The target was a tetratricopeptide repeat-containing protein from Polaromonas sp. YR568.

Target sequence: MAPGDFYMLGSLQAEMKKIEPAIHSLEHEIQLSLTLSESYYLCSSAIILASLLIEAGDIPEAKKILKLVDPGEGGFIPHVGYKTKVELLARVEEKLKK

Starting nanobody (VHH), numbered sequentially along the chain: QVQLQESGGGLVQAGGSLRLSCAASGRIFSRGIMGWFRKAPGKEREFVAAIILRRDEIYYADSVKGRFAFSRDNAKNTVYLQMNSLKPEDTAVYYCVAILFIIGSSGGVYAKRYWGQGTQVTVSS

A model of the two together, with the target as the first chain:
Amino acid sequence: MAPGDFYMLGSLQAEMKKIEPAIHSLEHEIQLSLTLSESYYLCSSAIILASLLIEAGDIPEAKKILKLVDPGEGGFIPHVGYKTKVELLARVEEKLKK
Amino acid sequence: QVQLQESGGGLVQAGGSLRLSCAASGRIFSRGIMGWFRKAPGKEREFVAAIILRRDEIYYADSVKGRFAFSRDNAKNTVYLQMNSLKPEDTAVYYCVAILFIIGSSGGVYAKRYWGQGTQVTVSS
């Protein structure tokens, strides 16, 4: 799979509500981005992955993934819409209060 | 800048078949996803089928697997949805969608979604 292929697959899997497959695909893209020192798909993949992890209750991993996102950046998340890093961090705090 | 035109909807009896077409204008056919979603009254828009264009990989919702077949014609910039063994619960407005992955000014990739106008499919019992 070339760079971006796992991001496209993960995005589609999230549209299909196949959450665990989407997480695995997006983790693959992020790992590929880090291995290649390429950032083209990094932010978009991390934004979707963090949202999926937040809703699955894996807050520590969601926070770790969000560190990969530059301040002020965001992206489109299937079934959620456009969200920024700041908005996702706010969602993390909501989940921690419960 | 991408326009999608669906056709092929209509009224059909349960057990029947319809073929939906979606013709695209603009550049979408090497980097993106083309697919079909449907909206029934009182329900959220739901995924039906899609292709990851670069890999020619087709995915279906569980509810349509084995009954619906997705295909494309690159020369015509067109995708198709062959719908067989139709059921009343398939009644919906079917939307063609293109999801393009666009390089932003900061160099990152983001998704942009383009929707067609929709075509009505009505399956009577």

All structures and outcomes were computed, with each effect judged by a structure prediction model's score for the interface and nothing measured at the bench.

The first candidate changed Y to K at position 59, in the binder's CDR2, and was a far poorer predicted binder than the starting design. Y59 had rested against the target's L9, L12 and M16, and with lysine the model could not place the binder reliably. A flexible, charged side chain was probably a bad substitute for an aromatic ring on this nonpolar helical surface. The starting design remained the running best.

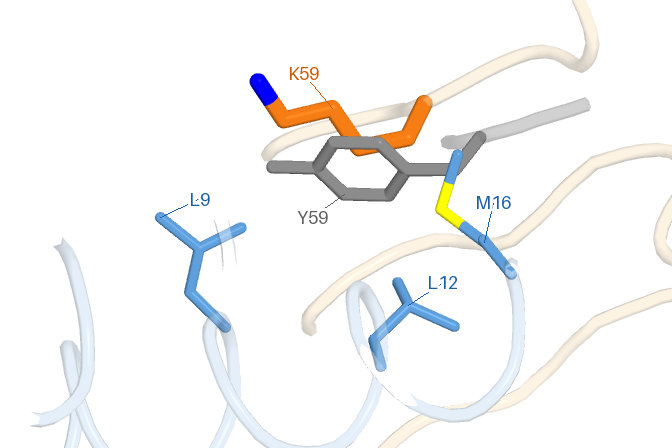
Y to K at position 59, with the old side chain in gray, the new one in orange and the target's L9, L12 and M16 in blue. The close-ups each come from a single predicted structure, whose polar contacts are dashed; a bond that most other predictions lack is treated as absent in the text.

Mutating I to L at position 52, also in CDR2, was far superior by the score and gave a new running best. Isoleucine had touched the target's M8, L9 and L12, whereas leucine kept only M8 and L9. Elsewhere, binder R54 gained a hydrogen bond to the backbone of target P3, and binder F101 and I103 reached target S11 and Y40, respectively. Binder A50 lost target L12, and binder V109 stopped leaning on target Y40. Moving the side chain's branch point may have let the loops settle more comfortably.

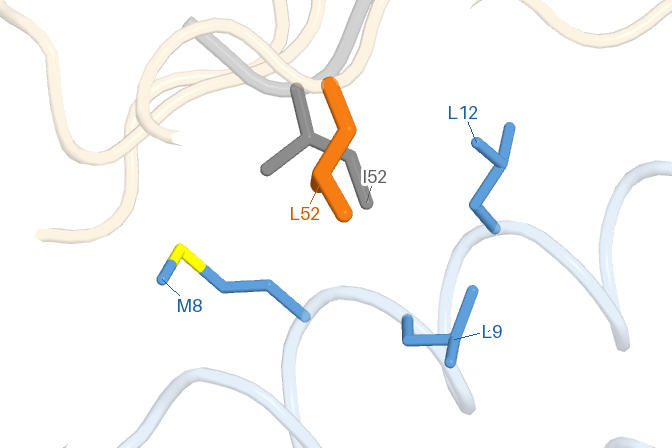
I to L at position 52, beside the target's M8, L9 and L12.

Two CDR3 mutations, F to L at position 101 and I to D at position 103, were together expected to hurt and were dropped. L101 kept the phenylalanine's contacts with target Y7 and M8 but lost S11, while D103 replaced nonpolar contact with target Y40 by a hydrogen bond. Among other shifts, binder R31 left target M8 and binder V109 left target Y7. Reduced nonpolar coverage was a plausible cause, though neither mutation was tested alone.

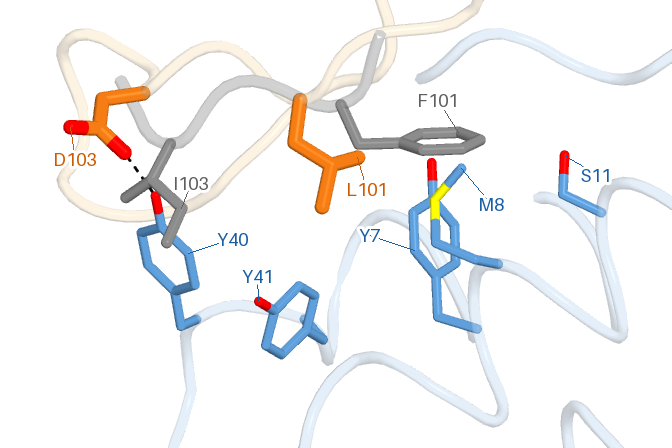
F to L at position 101 and I to D at position 103, with target Y7, M8, S11, Y40 and Y41.

A candidate with G to H at position 108 and A to Q at position 111, both in CDR3, was expected to be a stronger binder and became the running best. G108 had only grazed target Y40, but histidine lay against target C43 and E73 and hydrogen-bonded to E73 and the S39 backbone. A111 had lacked a steady partner, but glutamine hydrogen-bonded to target Y7 and S11 and met F76. Together these additions apparently outweighed the loss of the links from binder R54 to target P3 and from binder R55 to target D5.

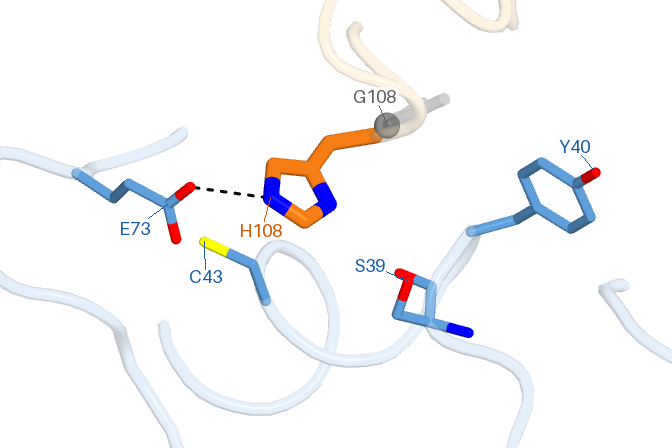
G to H at position 108, near the target's S39, Y40, C43 and E73.

Changing I to L at position 103 and R to I at position 113, in CDR3, was inferior by the score to the running best. Position 103 still touched target Y40, and position 113 still touched target F76. However, the arginine's salt bridge to target E15 disappeared, as did the contact between binder V109 and target Y7. The missing charge pair seemed the likeliest explanation, although this candidate did not isolate it.

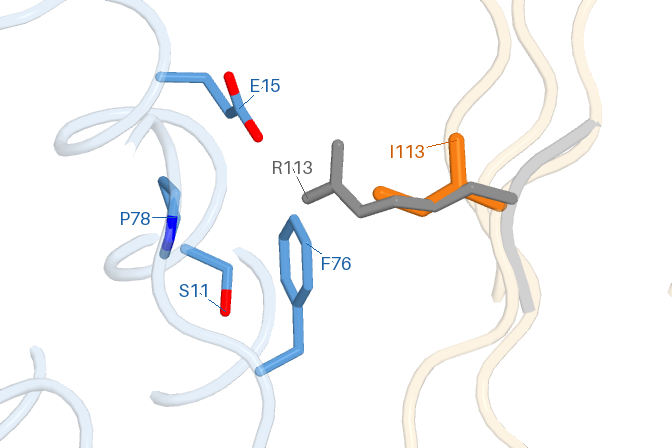
R to I at position 113, with target S11, E15, F76 and P78.

The next candidate combined L to I at position 52 with G to W at position 107, in CDR3, and was a poorer predicted binder. Position 52 exchanged target M8 for L12. The tryptophan settled against target Y40, which glycine had merely brushed, while binder H108 lost its hydrogen bond to the backbone of target S39. The result agreed with the earlier preference for leucine, but the bulky tryptophan might also have disturbed its neighbor.

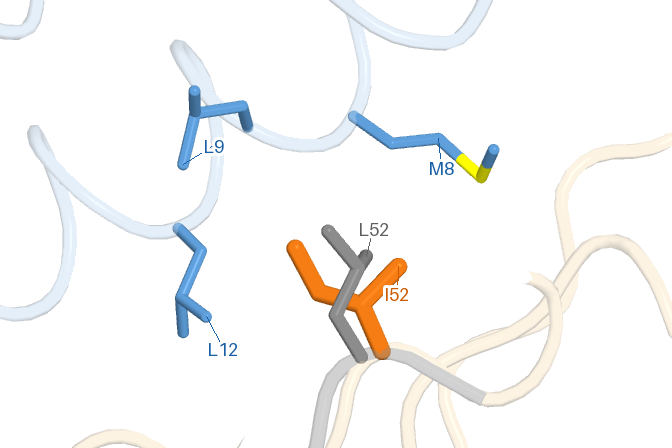
L to I at position 52, shown with target M8, L9 and L12.

With A to R at position 50 in CDR2 and V to L at position 109 in CDR3, the design was expected to be a much weaker binder. No dependable binding arrangement emerged. A50 had sat at the edge of target L12, while V109 had nestled against target Y7 and Y41 and used its backbone to hydrogen-bond to S44 and the Y40 backbone. A large charged residue beside a nonpolar patch, crowding at position 109, or both could have been responsible.

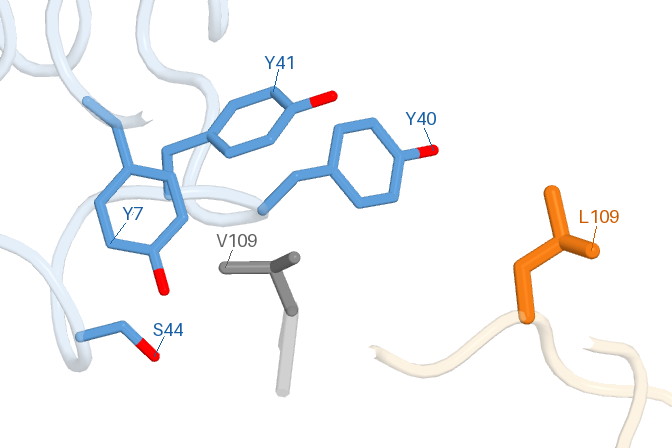
V to L at position 109, laid onto the earlier design's pose, with target Y7, Y40, Y41 and S44.

In CDR2, L to F at position 52 plus R to F at position 55 was expected to hurt. F52 retained the leucine's contacts with target M8 and L9 and added D5. F55 lay against target M1 and D5, which the arginine had hardly reached. More contact therefore brought no benefit, perhaps because the rings shielded the acidic D5 from water without offering it a polar partner.

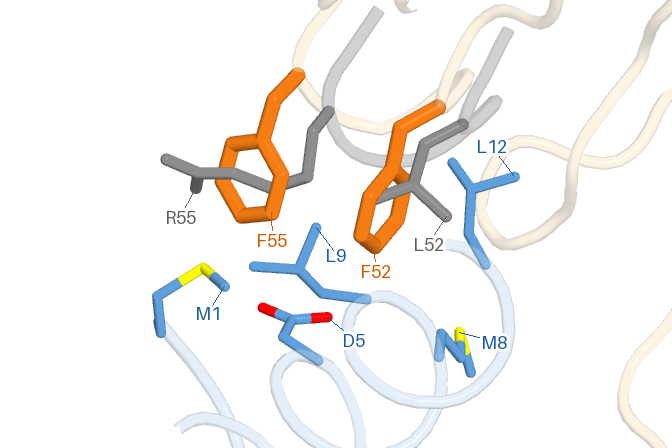
L to F at position 52 and R to F at position 55, with target M1, D5, M8, L9 and L12.

Pairing R to Y at position 55 with I to E at position 103 produced a poorer predicted binder than the running best. Unlike the loosely placed arginine, Y55 rested on target D5 and hydrogen-bonded to it, and E103 stayed against target Y40 as isoleucine had. Binder R31 gained a hydrogen bond to the backbone of target P3, but binder L52 lost target M8. That loss or the new charge beside target Y40 may have mattered; the contacts did not settle it.

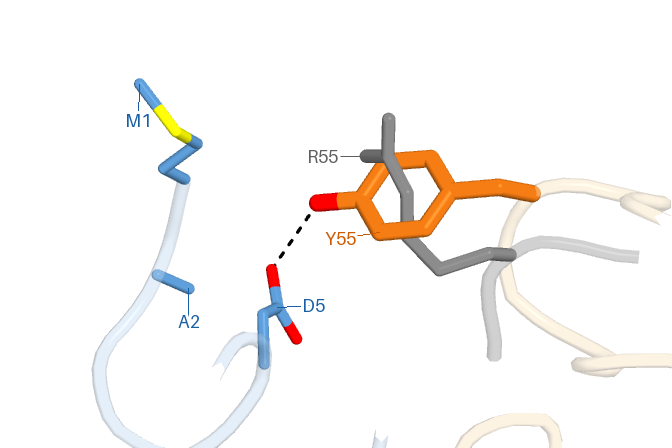
R to Y at position 55, near the target's M1, A2 and D5.

The candidate carrying H to T at position 108 and Q to M at position 111 was inferior by the score. Threonine only skimmed the target, without the histidine's hydrogen bonds to S39 and E73. Methionine preserved contact with target F76 but gave up the glutamine's hydrogen bonds to Y7 and S11. Binder I103 and V109 also slipped off target Y40 and Y7, respectively. A restored salt bridge from binder R55 to target D5 apparently could not offset the looser CDR3.

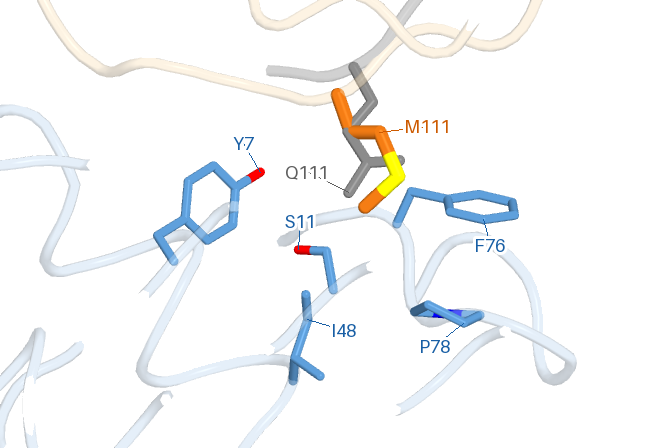
Q to M at position 111, with target Y7, S11, I48, F76 and P78.

Mutating R to L at position 31, in CDR1, along with G to I at position 107 was expected to give a weaker binder. Leucine touched target M8 as arginine had, and position 107 still made only glancing contact with target Y40. Binder R54 and R55 regained their links to target P3 and D5, but binder H108 lost its hydrogen bond to the target's S39 backbone. The same bond had gone with W107, suggesting that glycine at 107 helped the loop position the histidine.

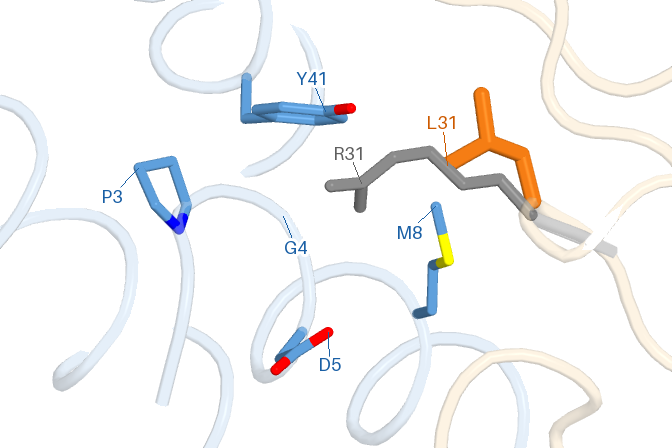
R to L at position 31, beside target P3, G4, D5, M8 and Y41.

A single mutation, Q to R at position 111, made a far poorer predicted binder. Arginine kept a hydrogen bond to target S11, formed a salt bridge with E15 and reached P78, but abandoned Y7 and F76. Along the loop, binder I103 lost target Y40, binder V109 lost target Y7, and binder H108 lost its hydrogen bond to target E73. The longer, charged side chain seemed to find new partners at the expense of the fit of CDR3 as a whole.

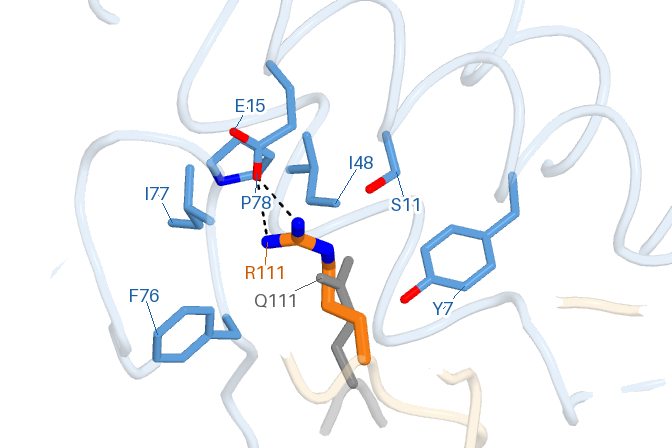
Q to R at position 111, among target residues including Y7, S11, E15, F76 and P78.

Together, R to Y at position 31 and Q to M at position 111 were expected to hurt. Y31 held on to target M8 and added a hydrogen bond to Y41. M111 touched target F76 and P78 and bonded to Y7 through its own backbone, but lacked the glutamine's bond to S11. Binder I103, H108 and V109 lost the same contacts as with R111. Every replacement of Q111 had thus come with losses elsewhere in CDR3, hinting that glutamine helped seat the loop.

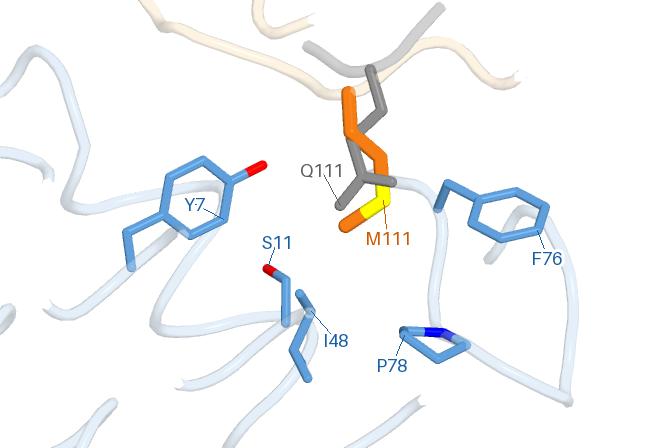
Q to M at position 111, drawn with the target's Y7, S11, I48, F76 and P78.

A design with L to M at position 52 and H to G at position 108 came out inferior by the score. Methionine covered target L12 as well as the leucine's partners, M8 and L9. Glycine surrendered the histidine's contacts with target S39, C43 and E73, leaving only a faint touch on Y40. Removing the histidine was the more obvious cost, though the methionine's own effect could not be separated.

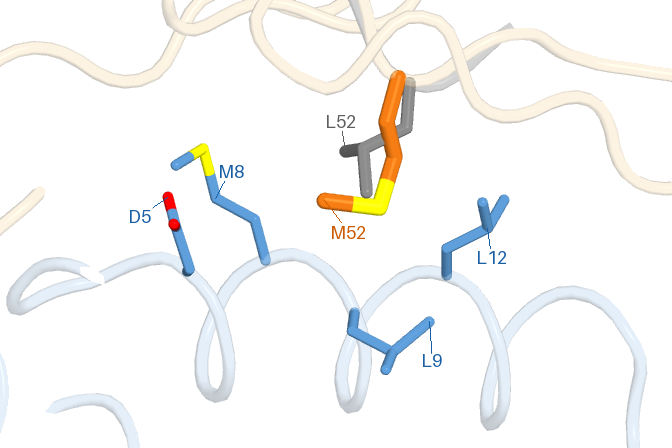
L to M at position 52, with target D5, M8, L9 and L12.

Changing G to A at position 32 in CDR1 and D to G at position 56 in CDR2 was expected to help, and both mutations entered the running best. Position 32 only grazed target M8 before and after, and position 56 had no lasting target contact in either form. Binder L52 gained contact with target L12. The mutated residues' own contacts did not explain the improvement, which may have come indirectly from loop shape or the removal of a charge.

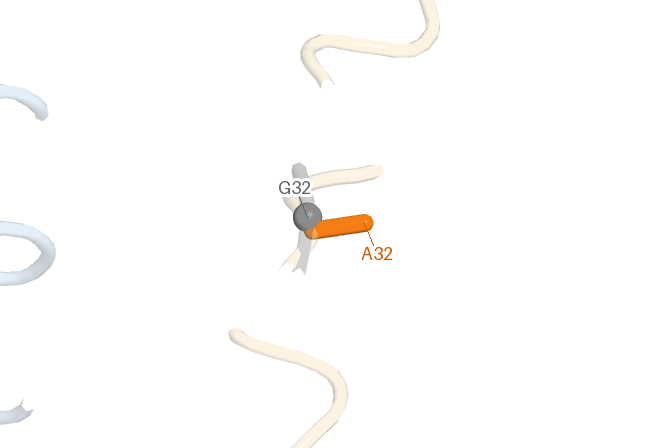
G to A at position 32, with no target residue close enough to be drawn.

Against this running best, R to S at position 55 with H to G at position 108 was expected to be a much weaker binder. R55 had leaned on target D5, whereas serine found no steady partner. Glycine again removed the hydrogen bonds to target S39 and E73, and the backbone pairing between binder V109 and target Y40 also broke. Loosening CDR2 and CDR3 at once might have accounted for the size of the drop.

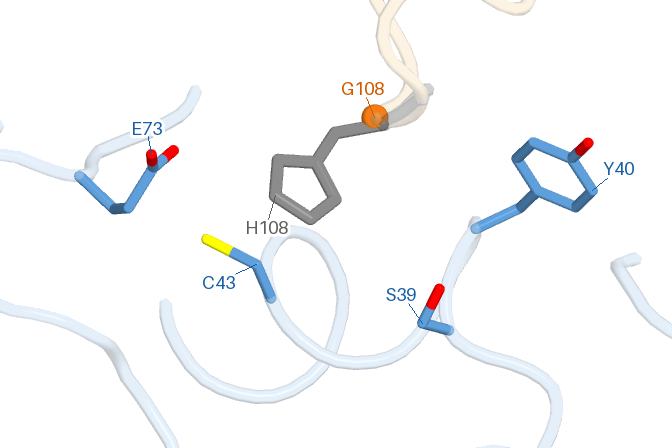
H to G at position 108, near target S39, Y40, C43 and E73.

Reverting L to I at position 52 and H to G at position 108 yielded a poorer predicted binder, and neither mutation was kept. Isoleucine touched target L9 and L12 but missed M8, glycine could not supply the histidine's hydrogen bonds, and binder F101 lost target S11. Every candidate that removed H108 had fared worse, although always alongside a second mutation.

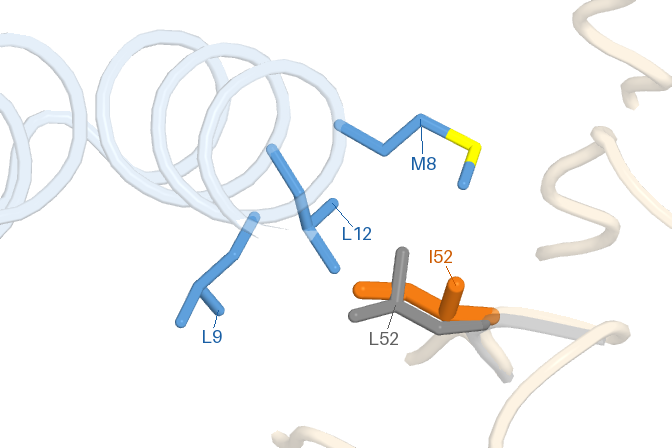
L to I at position 52, next to the target's M8, L9 and L12.

The best design overall carried G to A at position 32, I to L at position 52, D to G at position 56, G to H at position 108 and A to Q at position 111. It was a far better predicted binder than the starting design, with a confidently modelled interface.

Final sequence: QVQLQESGGGLVQAGGSLRLSCAASGRIFSRAIMGWFRKAPGKEREFVAAILLRRGEIYYADSVKGRFAFSRDNAKNTVYLQMNSLKPEDTAVYYCVAILFIIGSSGHVYQKRYWGQGTQVTVSS

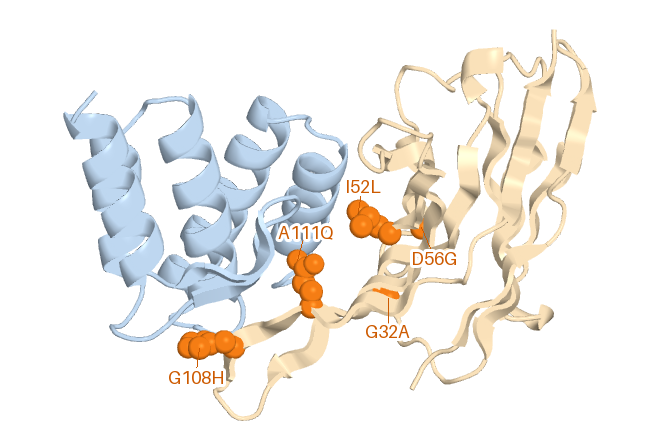
The whole final complex, with the target in pale blue, the binder in pale orange and the side chains that differ from the start as orange spheres.

The predictions favored a binder that covered the target's helical M8, L9, L12 and M16 with nonpolar and aromatic side chains, here I33, F47, L52, Y59 and F101. Shape mattered along with chemistry, since leucine was clearly preferred to isoleucine at position 52. Around this patch, binder R54, D62 and R113 formed salt bridges with target D5, K18 and E15, respectively, though none was tested alone. A32 and G56 were favored as a pair despite having little direct contact.

In CDR3, the predictions favored glutamine at 111 to hydrogen-bond to target Y7 and S11, and histidine at 108 to reach target E73 and the S39 backbone. The best design also retained a compact valine at 109, with its backbone bonded to target Y40 and S44, along with isoleucine at 103 and glycine at 107.

The clearest things to avoid, by these predictions, were lysine at binder position 59 and arginine at 111. Paired mutations also argued, less directly, against arginine at 50 with leucine at 109, aromatic rings at 52 and 55, acidic residues at 103, bulk at 107, methionine at 111 and removal of H108 or R113. New contacts often failed to improve predicted binding when the existing CDR3 contacts were lost in exchange.